Mutations in a minibinder against transaldolase

The starting design was an 84-residue minibinder with two helices and three strands, modelled against transaldolase from Alphaproteobacteria. It sat with its first helix along the target's N-terminal helix and its first and third strands paired with target strands. All structures and binding effects described here were computed, not measured.

Target sequence: MTASSSKGANPLRGLASVQQSPWLDFIRRSFVEDGSLARLVQDDDIRGVTSNPAIFQKAMGEGTEYDAQIRDVLAHDNVSPGALYEKLAVRDIKTAAHVLAPVYEATHKKDGFVSLEVSPYLARDEKGTAHEAARLWADVTEPNLMIKIPATPESIPAIRETIAAGINVNVTLIFALSAYKAVVDAWLSGA

Starting design: RRRELERAARELEPALRALDEALRRLAEGEISAEEFLRELREVARRYVREEDIEIQAAVTPDGMSVTLKYGGVIFRSLEEIERR

The binder's first helix ran past target Pro11, Leu12, Leu15 and Val18, and its second rested on target Leu177 and Tyr180. Its first strand made backbone hydrogen bonds along target Val169 to Ile174, and its third did so with target Ser21 and Trp23.

The first design carried E54L+E80Q, a change predicted to hurt binding. Binder Glu54 had lain against target Leu173 and hydrogen-bonded to its backbone, while binder Glu80 had formed a salt bridge with target Lys110. A leucine side chain cannot hydrogen-bond and glutamine has no charge, so either loss may have mattered. The variant could not be placed reliably on the target, and both mutations were dropped.

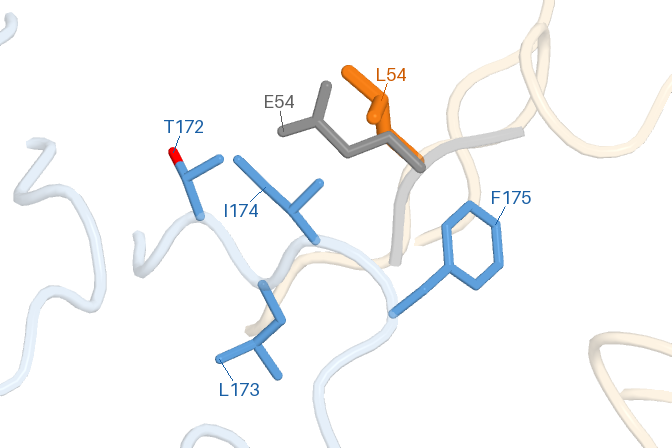
E54L near target Leu173 and Ile174, with the old side chain in gray, the new one in orange and target residues in blue. Only one of the repeated predictions is pictured each time, with dashes for its possible hydrogen bonds; the text counts only contacts that most of the models share.

With R76E introduced into the starting design, predicted affinity fell. Binder Arg76, on the third strand, had paired with target Ser21, leaned on Trp23, hydrogen-bonded to the Lys110 backbone and formed a salt bridge with Asp111. No dependable pose emerged, but glutamate would presumably face that aspartate with a like charge. Arginine stayed.

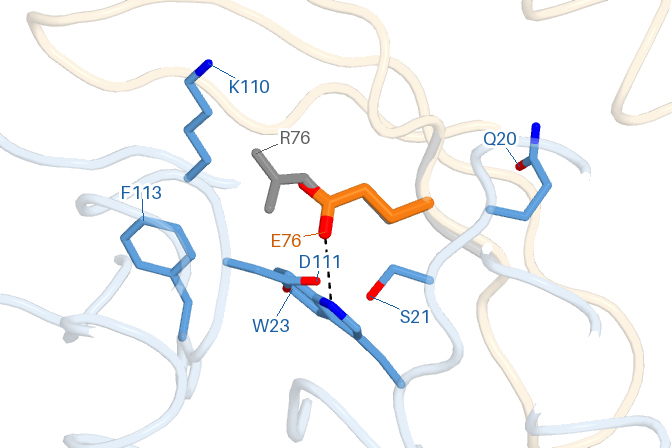
R76E among target Ser21, Trp23, Lys110 and Asp111.

Next came L16Q, and computed binding worsened. Binder Leu16, in the first helix, had packed against target Gln20. A polar amide may fill that space less well than leucine, although the variant's placement was too uncertain to show this. The starting design remained the best so far.

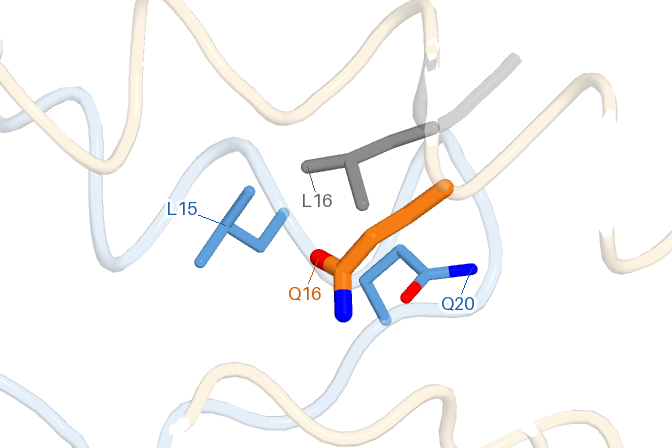
L16Q laid onto the earlier design's pose, beside target Leu15 and Gln20.

The effect of V59P was a large reduction in predicted binding relative to the best design so far. Binder Val59, on the first strand, had nestled against target Ile163 and Trp187 and shared a backbone hydrogen bond with Val169. Proline lacks an amide hydrogen and fits poorly within strands, so it probably disrupted the pairing. The variant had no trustworthy pose and was discarded.

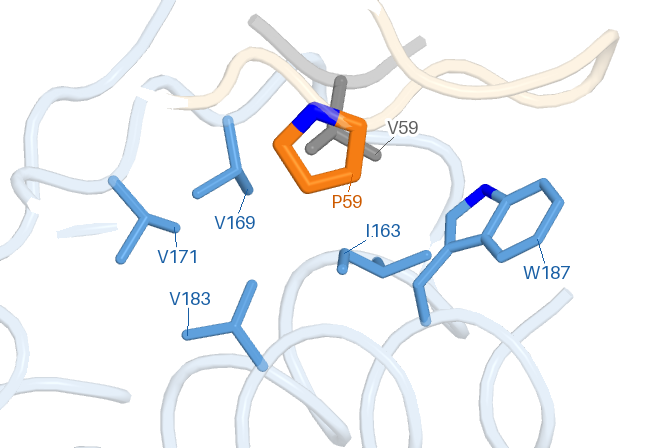
V59P near target Ile163, Val169 and Trp187.

E13M pushed predicted binding sharply upward. Binder Glu13, in the first helix, had made no consistent contact, whereas methionine reached target Leu15 and Val18. Along the same helix, Arg2, Ala9 and Asp20 gained contacts with target Leu40, Leu12 and Val18, respectively, while binder Leu5 lost touch with target Ile46. A flexible nonpolar side chain likely covered this hydrophobic surface better than a carboxylate could. E13M was carried forward.

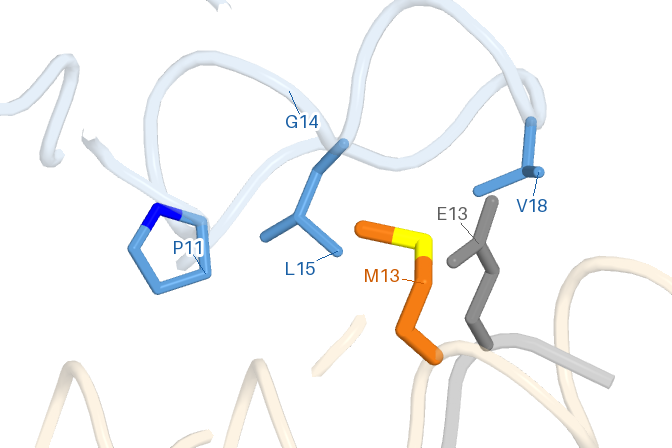
E13M facing target Gly14, Leu15 and Val18.

The E79I change, added to E13M, was predicted to help binding greatly. Binder Glu79, in the C-terminal loop, had lacked a regular partner. Isoleucine settled against target Gln19, which also gained a hydrogen bond from binder Asp20. Packing against the glutamine may have steadied it between the binder's loop and helix. This became the best design so far.

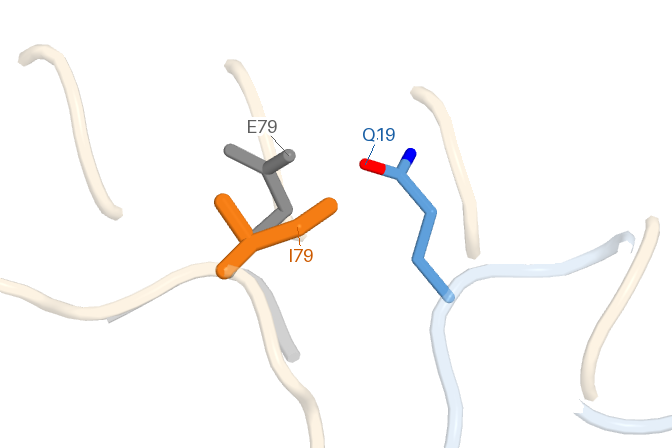
E79I beside target Gln19.

With L5F introduced, modelled affinity fell steeply. Binder Leu5, early in the first helix, occupied a hydrophobic pocket lined in that design by target Leu12, Leu24, Leu40 and Ile46. Phenylalanine reached target Trp23 but lost Leu40, and binder Ala9 and Met13 parted from target Leu12 and Leu15. Binder Met64 also lost target Val183. The ring was probably too bulky to let the helix seat closely, and leucine was retained.

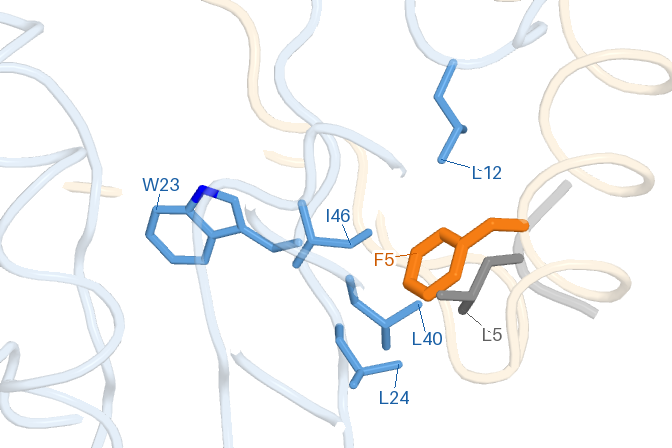
L5F among target Leu12, Trp23, Leu24, Leu40 and Ile46.

The next mutation was F36Y, and predicted binding held about level. Neither residue at this second-helix position kept in contact with the target, which may be why the added hydroxyl mattered little. Other contacts were traded: binder Arg41, for example, gained a hydrogen bond to the backbone of target Phe175, while binder Asp20 lost its bond to target Gln19. The mutation was not kept.

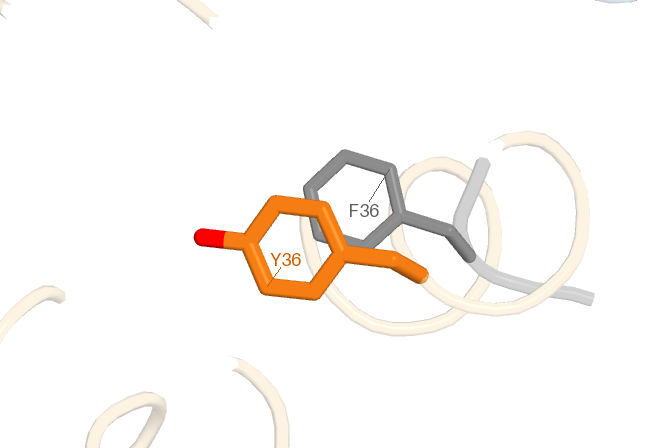
F36Y in the binder, with no target residue close enough to be drawn.

Under G72R, computed binding was much reduced relative to the best design so far. Binder Gly72, in the loop before the third strand, had made a backbone hydrogen bond with target Asp25. Arginine kept it and added a salt bridge, packing and further hydrogen bonding to the same residue. Elsewhere, binder Glu54 and Lys69 gained packing, while binder Ala9 and Val73 lost their contacts with target Leu12 and Pro22. These shifts did not clearly explain so large a drop. Glycine stayed.

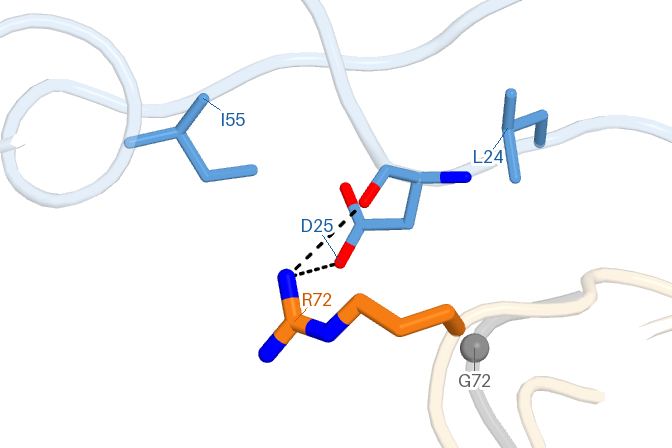
G72R near target Leu24, Asp25 and Ile55.

R10Y+R76Q pushed predicted binding far downward. In the binder's first helix, Tyr10 rested on target Pro11 as arginine had. Binder Gln76 kept the contacts with target Ser21 and Trp23 but lost the hydrogen bond to Lys110 and the salt bridge to Asp111. Binder Met64 and Val73 also lost some packing. Given R76E, losing Arg76 was the likelier cause, though the two mutations were not tested separately. Neither was kept.

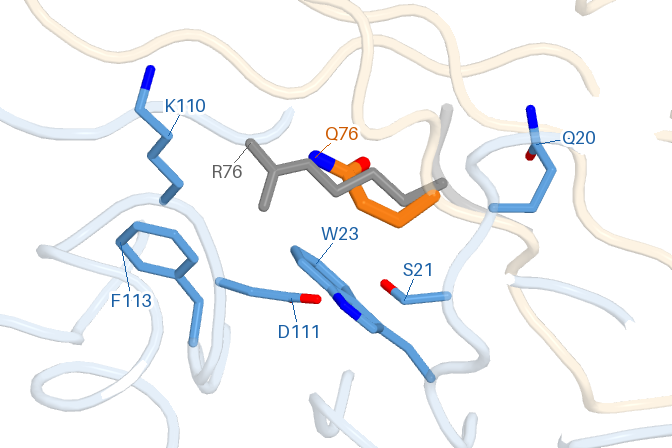
R76Q near target Trp23, Lys110 and Asp111.

The E6I+I55L change was predicted to help binding. In the first helix, binder Glu6 had touched target Pro11 and Leu12 while lying close to the like charge of Asp44. Isoleucine preserved the packing without that charge. On the first strand, binder Leu55 kept isoleucine's backbone bond and packing with target Ile174 and also reached Tyr180. Relief of repulsion, fuller hydrophobic packing or both could account for the gain. The pair joined E13M and E79I in the best design so far.

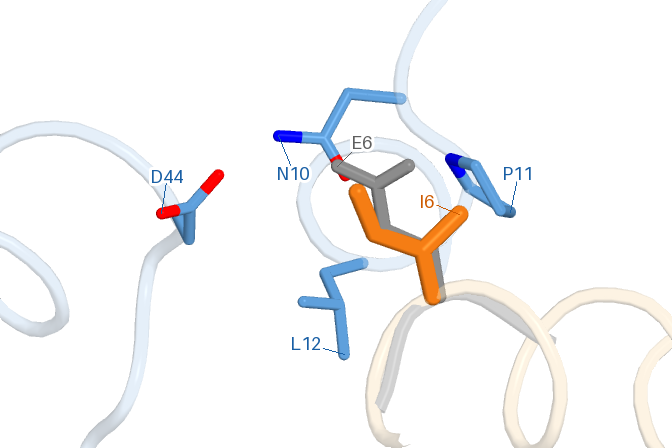
E6I beside target Pro11, Leu12 and Asp44.

With R2P+R76S introduced, expected affinity fell sharply. At the start of the first helix, binder Pro2 still touched target Leu40 but lacked arginine's salt bridge to Asp44. Binder Ser76 stayed against target Ser21 and Trp23 but no longer reached Lys110 or Asp111. Binder Arg1, Leu5 and Ala9 lost packing too, suggesting that the helix had loosened. Either mutation could have contributed, and both arginines were retained.

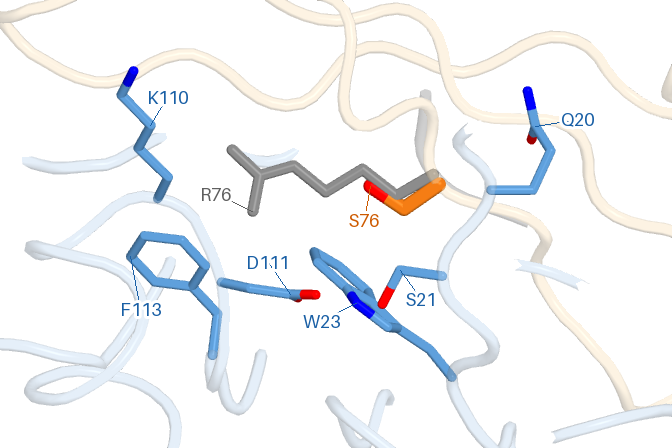
R76S near target Ser21, Trp23, Lys110 and Asp111.

Then came K69H, with which computed binding stayed about the same. Binder Lys69, on the second strand, had formed a salt bridge with target Asp25. Histidine instead hydrogen-bonded to that aspartate and lay against it, apparently a fair exchange of one polar contact for another. The best design so far kept its lysine.

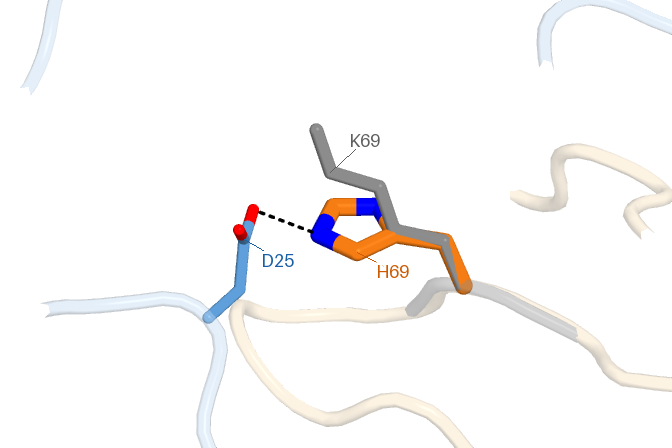
K69H beside target Asp25.

The effect of D20Y was weaker predicted binding than in the best design so far. Binder Asp20, in the first helix, had hydrogen-bonded to target Gln19. Tyrosine replaced that bond with packing against target Val18 and Gln19. A short polar side chain seemed to suit this spot better than a large ring, and aspartate stayed.

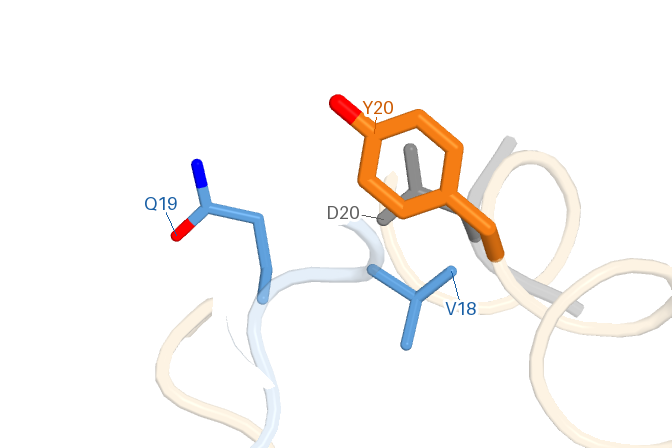
D20Y next to target Val18 and Gln19.

G72R, tried again now that E6I+I55L was present, moved predicted binding essentially nowhere. Arginine again kept glycine's backbone bond to target Asp25 and added a salt bridge, hydrogen bonding and packing there. This time nothing was lost elsewhere, and binder Ile74 also touched that aspartate. The mutation's cost seemed to depend on the surrounding design, but its extra contacts brought no gain in either setting. It was left out.

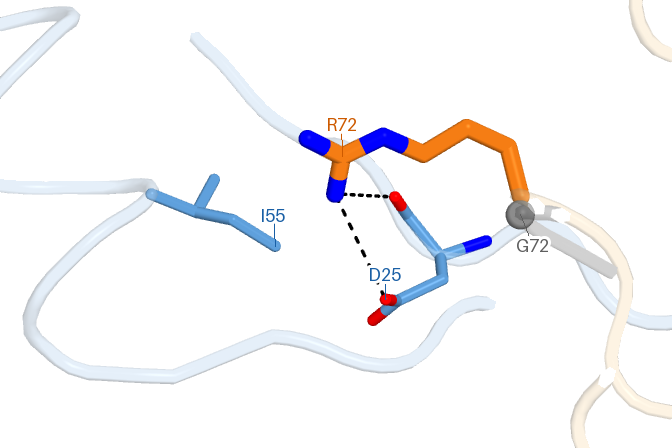
G72R near target Asp25 and Ile55.

The best design overall carried E6I+E13M+I55L+E79I. It was predicted to bind far better than the starting design, through a confidently modelled interface.

Final design: RRRELIRAARELMPALRALDEALRRLAEGEISAEEFLRELREVARRYVREEDIELQAAVTPDGMSVTLKYGGVIFRSLIEIERR

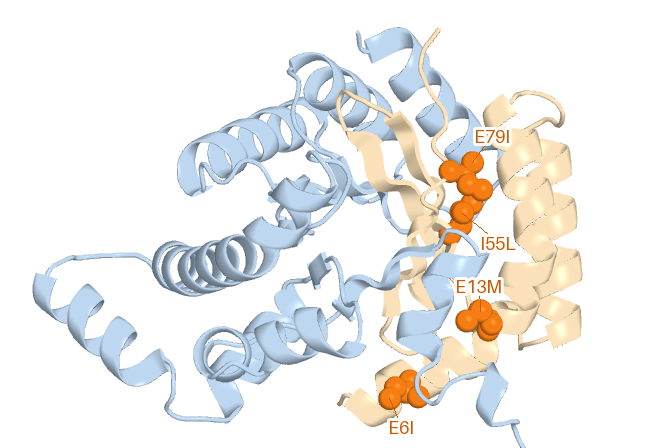
The whole final complex, with the target in pale blue, the binder in pale orange and the side chains that differ from the start as orange spheres.

Against this target, the predictions favored nonpolar side chains along the binder's first helix: leucine at position 5 in the pocket around target Leu12 and Leu24, methionine at 13 over target Leu15 and Val18, and leucine at 16 against target Gln20. Target Gln19 was best served by binder Ile79 and Asp20. Binder Ile6 and Leu55 were favored as a pair. The paired strands carried much of the remaining interface, with valine favored at binder position 59 against target Ile163 and Trp187, and arginine at 76 reaching target Lys110 and Asp111. Binder position 69 accepted lysine or histidine, and position 36 phenylalanine or tyrosine.

The predictions argued against aromatic rings at binder positions 5 and 20, glutamine at 16, proline at 59, and replacing Glu54 and Glu80 together. Every design that gave up binder Arg76 was predicted to bind worse, and arginine in place of binder Gly72 was neutral at best, despite its added contacts with target Asp25.